# Changing a nanobody against an AB hydrolase-1 domain

The binder covered a largely hydrophobic surface of helices and loops, rich in aromatic and aliphatic side chains. That surface belonged to an AB hydrolase-1 domain-containing protein from Cytophagales.

Target sequence: MKVYGIGGLGVDNRVFAELNLDFELTPLEWIVPLHKESLESYTRRFAEQIDRNTPFSIVGVSFGGMMAIELNKILDPVQIVLLSSATRREDIPRSFRIAGQSGLLRVIPKPMMKPPAFVNNWFFGVSDAKYKALLQDVVDDTDTDFLRWAIGVILQWNNHQSPSNLLRVHGTADRILRCTTPDEAILLQGAGHFMVMDRSEEVSRILNQSVKRAE

Starting nanobody sequence: QVQLVESGGGSVQPGGSLRLSCVVSGYISDFGLMGWFRQVPGKGLEWVSGIDLRDGSTYYADSVKGRFTISQDNAKNTVYLQMNSLKPEDTAMYYCAAIGSIFGLGPFYAYWGKGTQVTVSS

Structure prediction before any mutation:
């Protein structure tokens, strides 16, 4: 059993670095999108990193969870695990969709792509100095061209069904994405969007108990 | 869409007070944070204060704690910034913002007002 991990926006395997897992998690790499590449086309190219001849599961964080949902449409994972993520278009905040319709998101200046620390920390729910610094590093390292592509495909995302092989883990204080199906999720009380890192011990325990490793 | 209009700026002497208003029109119901930012000419944008529109929690930069108070009047779709004990270093263009996060992404977006000038000088 192979378990793949897909990090959030612009984040390489650092998002998983605080986890203490009793199984191997193989992080997948974000690839450079082609000019105005559709999510479907990008997903097919992204899928080339996965050995589909061996049974596998996918753990996706945030935007990485959206990729895991799309990969499930063309691959056959045993399990999809979503951390601080969305399963359907209905999970995307209406305010974000309205901003996209107005064209506001196409012209976001570079300073707003890398927000002031308080705003960033507030939305991600981060209060500890260690994790504030780590979040800032992640944001600073995120490629702006990738972000603009990602915004576009999120706005066009037209998935309306949750897969049957889904495990959802979500923080009750997540200010970026609210869990719209709390009865179908493992909820971490008081956890924010950055829970994979700043609540990593609790997330690790849940993953070790819940991720399917037997075929 | 969303429009924000600030008012209440002006000139005052050190130690004086001003109340800024930000009238909101349009859809903001699932924005998490509204706030005030300021810009001194030649310097970057500085966050001043924020309010969580859902539970009324308020937040302040260290430089203004105890002197500034943010509040809201949902019936008037208005956010206020009461500024007391004003200092010359509070001189700036003040902007109101309604701030939303981008799903799974590090950046955020904001609707901004055009700003209102605050000048503190003797």
């Amino acid at each position: 059993m192979k378990v793949y991990g897909i990090g959030g926006l612009g984040v390489d395997n650092r998002v998983f670095a605080e986890l203490n897992l009793d199984f191997e998690l193989t992080p997948l790499e974000w690839i450079v999108p082609l000019h105005k590449e559709s999510l479907e086309s990008y997903t097919r190219r992204f899928a080339e990193q996965i050995d589909r001849n061996t049974p596998f599961s996918i753990v996706g964080v945030s935007f990485g969870g959206m990729m895991a949902i799309e990969l499930n449409k063309i691959l056959d994972p045993v399990q999809i695990v979503l951390l601080s993520s969305a399963t359907r278009r209905e999970d995307i905040p209406r305010s974000f969709r309205i901003a996209g319709q107005s064209g506001l998101l196409r012209v976001i200046p570079k300073p707003m792509m890398k927000p002031p620390a308080f705003v960033n920390n507030w939305f991600f729910g981060v209060s500890d100095a260690k994790y504030k610094a780590l979040l800032q590093d992640v944001v600073d390292d995120t490629d702006t061209d990738f972000l603009r592509w990602a915004i576009g495909v999120i706005l066009q995302w037209n998935n309306h069904q949750s897969p049957s092989n889904l495990l959802r883990v979500h923080g009750t204080a997540d200010r970026i994405l609210r869990c719209t199906t709390p009865d179908e999720a493992i909820l971490l009380q008081g956890a924010g969007h950055f829970m994979v890192m700043d609540r990593s011990e609790e997330v690790s325990r849940i993953l070790n108990q819940s991720v399917k490793r037997a075929e | 869409q969303v429009q924000l209009v600030e008012s209440g700026g002006g000139s005052v002497q050190p130690g004086g007070s001003l109340r800024l208003s930000c009238v909101v029109s349009g859809y903001i119901s699932d924005f998490g944070l509204m706030g005030w930012f300021r810009q001194v000419p030649g310097k970057g944008l500085e966050w001043v204060s924020g309010i969580d529109l859902r539970d009324g929690s308020t937040y302040y930069a260290d430089s203004v704690k105890g002197r500034f108070t943010i509040s809201q009047d949902n019936a008037k779709n208005t956010v206020y910034l009461q500024m007391n004990s004003l200092k010359p270093e509070d001189t700036a263009m003040y902007y109101c913002a309604a701030i939303g996060s981008i799903f799974g992404l590090g950046p955020f977006y904001a609707y901004w007002g055009k700003g209102t000038q605050v000048t503190v000088s003797s």

All structures and binding changes here were computed predictions, not experimental observations. Numbering runs sequentially along each chain rather than by an antibody scheme. Each mutant was made from, and compared with, the running best, initially the starting nanobody.

## Y27→L, D52→A and G104→S

With these changes, predicted affinity fell. In the binder, L27 only grazed target R94 and I98, where tyrosine had rested, and A52 still met target W122. S104 lacked glycine's faint contacts around target S62 and F63. The binder also shifted, and no single change could be blamed.

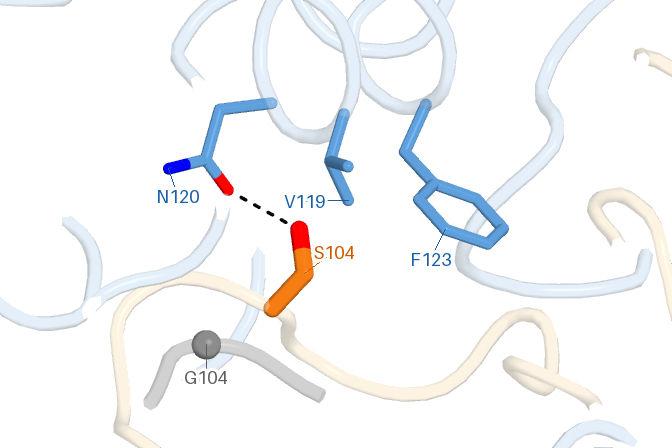
G104→S near target V119, N120 and F123, with the old binder laid onto the new pose (old residue gray, new orange, target blue). These views use one predicted model apiece and draw its polar contacts as dashes; the discussion ignores those that don't recur across predictions.

## Y109→R

Predicted binding with Y109→R worsened sharply. This CDR3 tyrosine had hydrogen-bonded to target S95 and F96 and lain against target A99, L104 and L105. The mutant could not be placed reliably, perhaps because a charge suited that greasy patch poorly.

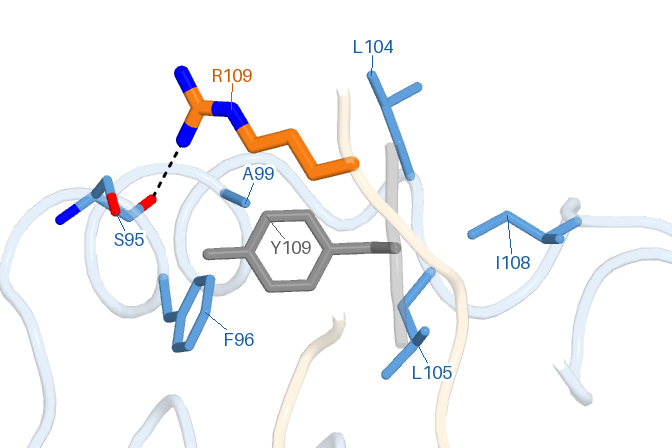
Y109→R beside target S95, F96, A99 and L104.

## F108→L

The F108→L change seemed to hurt predicted binding badly. The CDR3 ring had fitted against target M112, P115, P116 and V119, whereas leucine met target I151 instead. Hydrophobicity alone apparently could not replace the broad ring.

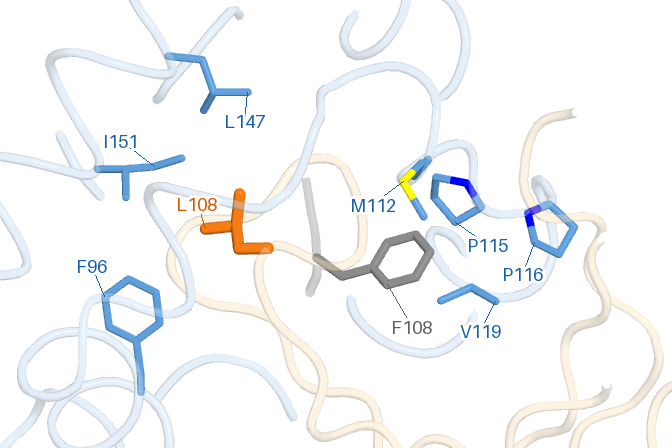
F108→L with target M112, P115, P116, V119 and I151.

## L33→I

With L33→I in CDR1, computed affinity dropped steeply. Isoleucine kept target W122 and added F118, but binder Y59 lost its hydrogen bond to W122 and binder S101 left target I176. Other hydrogen bonds formed, so the contacts did not readily explain so large a loss.

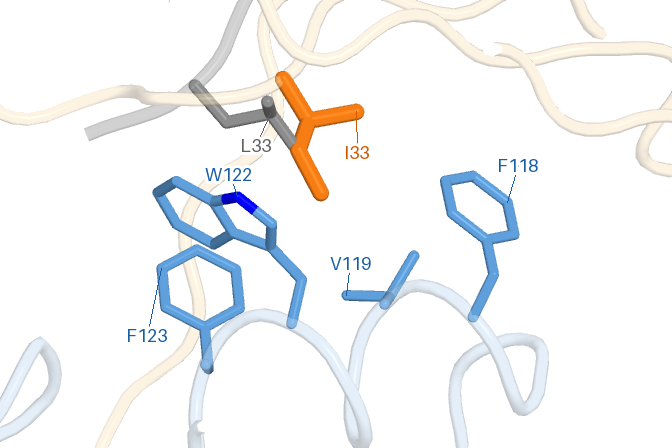
L33→I beside target F118, V119, W122 and F123.

## R54→D, Y59→V and L105→M

Modelled binding with this trio worsened greatly. In CDR2, R54 had lacked a steady partner, while Y59 had touched target F118 and hydrogen-bonded to W122. In CDR3, L105 had nestled against target L9, L147 and I154. No dependable pose emerged, leaving the cause unresolved.

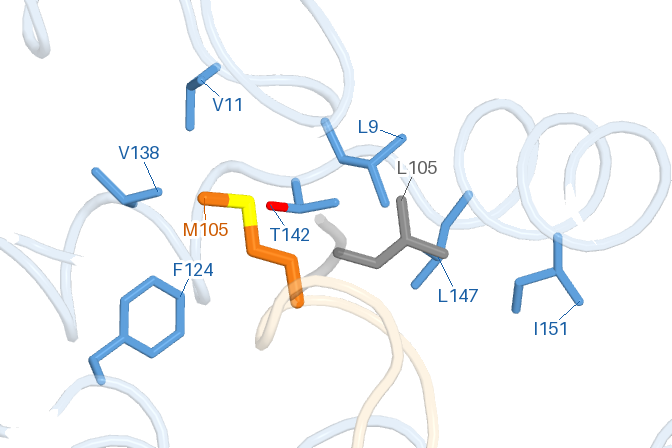
L105→M among target L9, F124, L147 and I151.

## F31→E

The F31→E change was predicted to hurt considerably. The CDR1 ring had rested on target S95, but glutamate only brushed target W122. Neighbouring binder D30 lost its hydrogen bonds to the backbone of target R94 and S95, suggesting that the ring had helped position the loop.

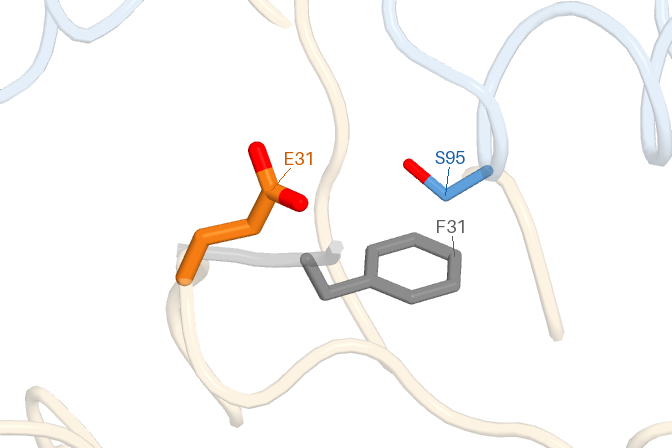
F31→E beside target S95.

## Y111→R

With Y111→R, expected affinity fell a long way. The CDR3 tyrosine had leaned on target L104, whereas arginine found no lasting partner. CDR1 also lost contacts with target R94, S95 and I98, so the disturbance appeared to spread between loops.

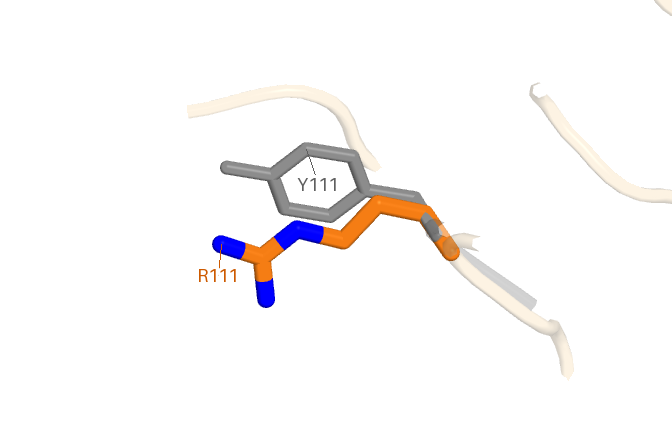
Y111→R, with the old binder laid onto the new pose and no target residue near enough to draw.

## G106→A

Computed binding with G106→A worsened. This CDR3 glycine had skimmed target residues including L9, F124 and V139, while alanine skimmed only L9. Binder D30 and Y109 lost hydrogen bonds to target S95. The methyl group may have nudged the loop without gaining useful packing.

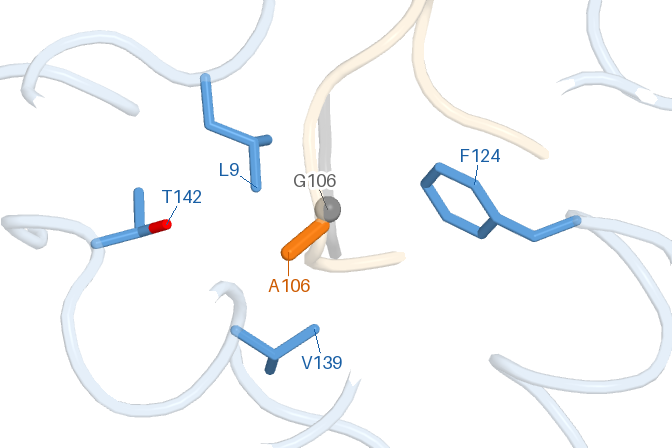
G106→A near target L9, F124, V139 and T142.

## P107→K

The P107→K change seemed very damaging to predicted binding. Lysine kept this CDR3 position against target L147 but lost target M113. Binder Y111 gained a hydrogen bond and Y59 lost one. A rigid, nonpolar proline probably suited these hydrophobic neighbours better than a flexible, charged chain.

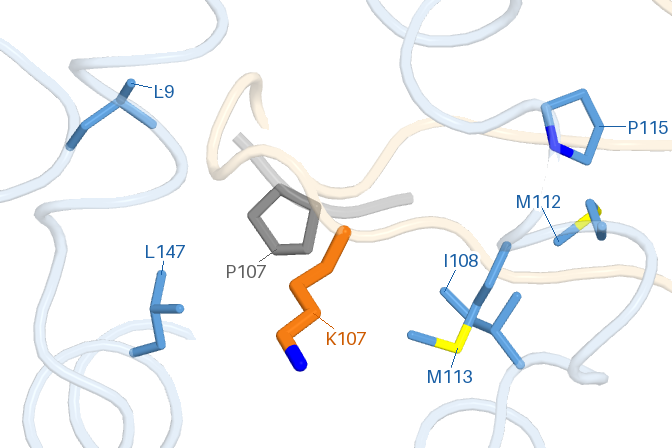
P107→K among target M112, M113, P115 and L147.

## G100→R

With G100→R, modelled affinity plunged. The CDR3 glycine had made only glancing contact with target F123, and the mutant had no trustworthy pose. Arginine may have lacked room, or the loop may have needed glycine's backbone freedom.

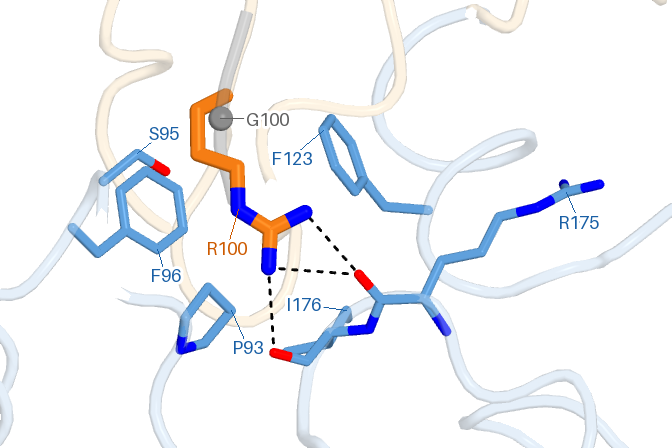
G100→R near target F96, F123, R175 and I176.

## I99→L, S101→G and F108→H

Predicted binding with these CDR3 changes worsened severely. Binder I99 had contacted target V119 and F123, binder S101 target F123 and I176, and binder F108 the patch around target P115. The complex could not be modelled with confidence. Losing F108 was a plausible contributor, given F108→L, but was not isolated here.

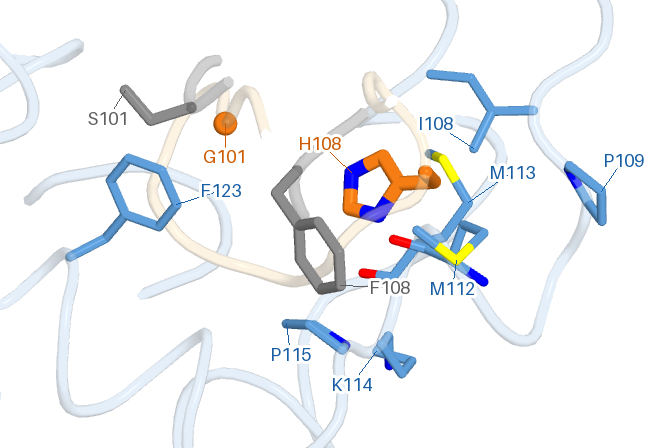
F108→H and S101→G near target M112, P115 and F123, with the mutant laid onto the earlier pose.

## Y27→D, G106→Q and Y109→L

Together, these changes seemed to help predicted binding, and all were carried forward in the new running best. Binder Q106 settled against target V139, which glycine had only skimmed. Binder L109 kept target F96 without tyrosine's hydrogen bonds, and binder D27 had no steady partner. Elsewhere, binder F31 gained target F96 and binder L33 gained target F123. Better packing may have outweighed the lost contacts, though no change could be credited alone.

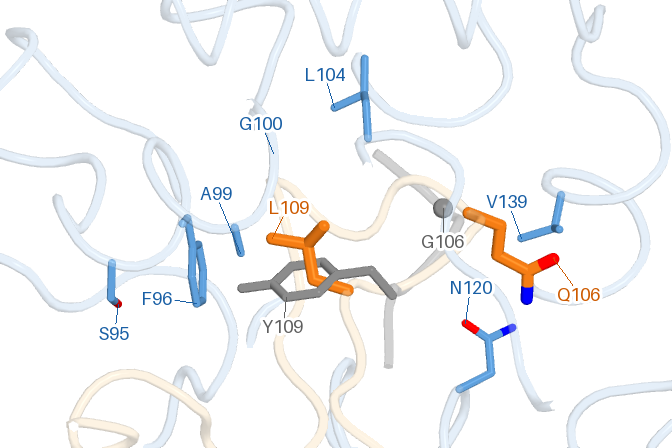
Y109→L and G106→Q with target S95, F96, N120 and V139.

## L109→S

With L109→S, predicted affinity fell sharply. Leucine had pressed against target F96, but serine merely grazed target L104. The pose shifted, and binder F31 also lost F96. As with arginine, a polar side chain seemed a poor replacement here.

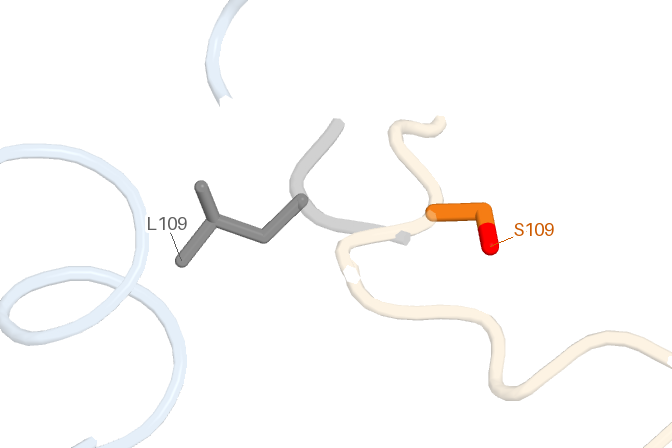
L109→S, with the old binder laid onto the new pose and no target residue within drawing range.

## I99→R

Expected binding with I99→R became far worse. The CDR3 isoleucine had sat against target V119 and F123, and the mutant yielded no reliable placement. Burying a charge against those nonpolar side chains was probably costly.

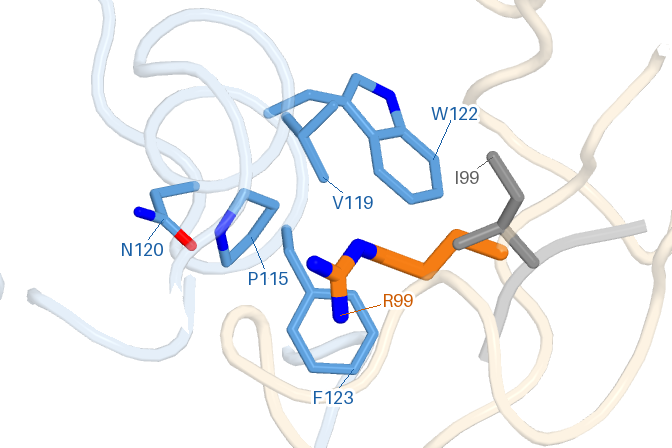
I99→R near target P115, V119, W122 and F123.

## D27→H

The D27→H change was predicted to help, and it joined the running best. Neither side chain at this CDR1 position touched the target steadily. Elsewhere, binder F108 and A110 gained backbone-to-backbone hydrogen bonds with target M112 and K110, respectively, while some framework contacts disappeared. The benefit appeared indirect, and the contacts did not show how histidine produced it.

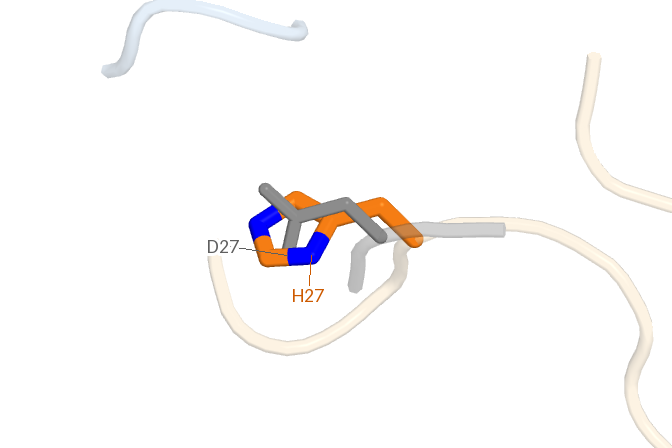
D27→H, with no target residue close enough to draw.

## F103→Q, L105→I and Y111→H

With these CDR3 changes, computed affinity fell drastically. Binder F103 had occupied a pocket including target F63, M66, I154 and L177. Binder L105 had met target L9, L147 and I151, and binder Y111 target I108 and P109. No convincing pose remained. Polar glutamine in that pocket was a plausible cause, although it was never tested alone.

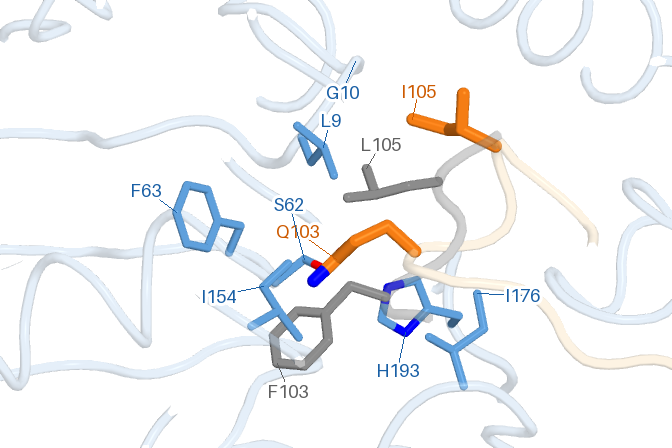
F103→Q and L105→I near target L9, S62, F63 and I154.

## L33→I, L109→I and Y111→W

Modelled binding with this combination worsened greatly. As the pose shifted, binder I33 lost target F123, binder I109 traded target F96 and P109 for M112, and binder W111 traded target I108 and P109 for A99. All stayed hydrophobic, so shape probably mattered. L33→I had been harmful alone, but its share here was unknown.

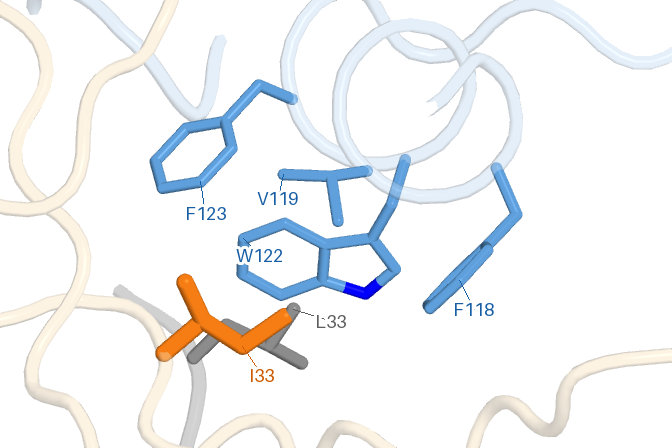
L33→I with target F118, V119, W122 and F123.

## The final design

The overall best carried Y27→H (by way of aspartate), G106→Q and Y109→L. Its interface was confidently modelled, and it was predicted to bind far better than the start.

Final sequence: QVQLVESGGGSVQPGGSLRLSCVVSGHISDFGLMGWFRQVPGKGLEWVSGIDLRDGSTYYADSVKGRFTISQDNAKNTVYLQMNSLKPEDTAMYYCAAIGSIFGLQPFLAYWGKGTQVTVSS

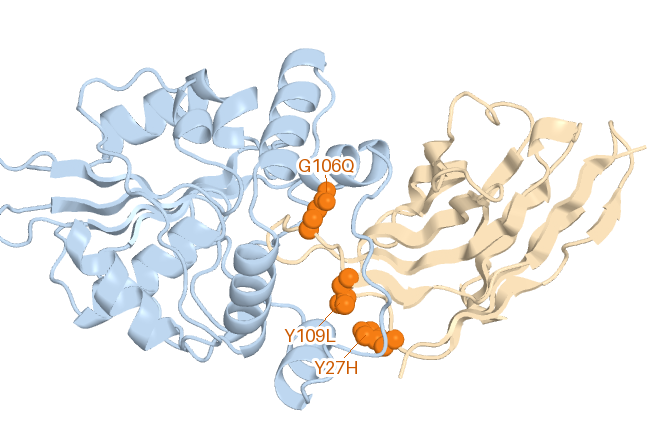
The final complex, with the target pale blue, the binder pale orange and side chains differing from the start as orange spheres.

## What this target wanted from a binder

The predictions favored a largely hydrophobic CDR3. Binder F103 supplied a ring for the pocket around target F63, and binder F108 another for target M112, P115 and V119. Aliphatic binder I99, I102, L105 and L109 covered nonpolar patches, supported by P107 and aromatic Y111, with glycine kept at 100. Binder Q106 reached target V139, though it and L109 were favored only in combination.

Outside CDR3, the favored binder kept D30 hydrogen-bonded to target S95, aromatic F31 against target F96, and its L33 and Y59 against target W122. Histidine outperformed aspartate at binder position 27 without a steady contact.

The predictions argued against charges at binder positions 31, 99, 100, 107, 109 and 111, and against serine at 109. They also disfavored the seemingly mild L33→I, G106→A and F108→L, suggesting that this surface rewarded precise shape as well as hydrophobicity.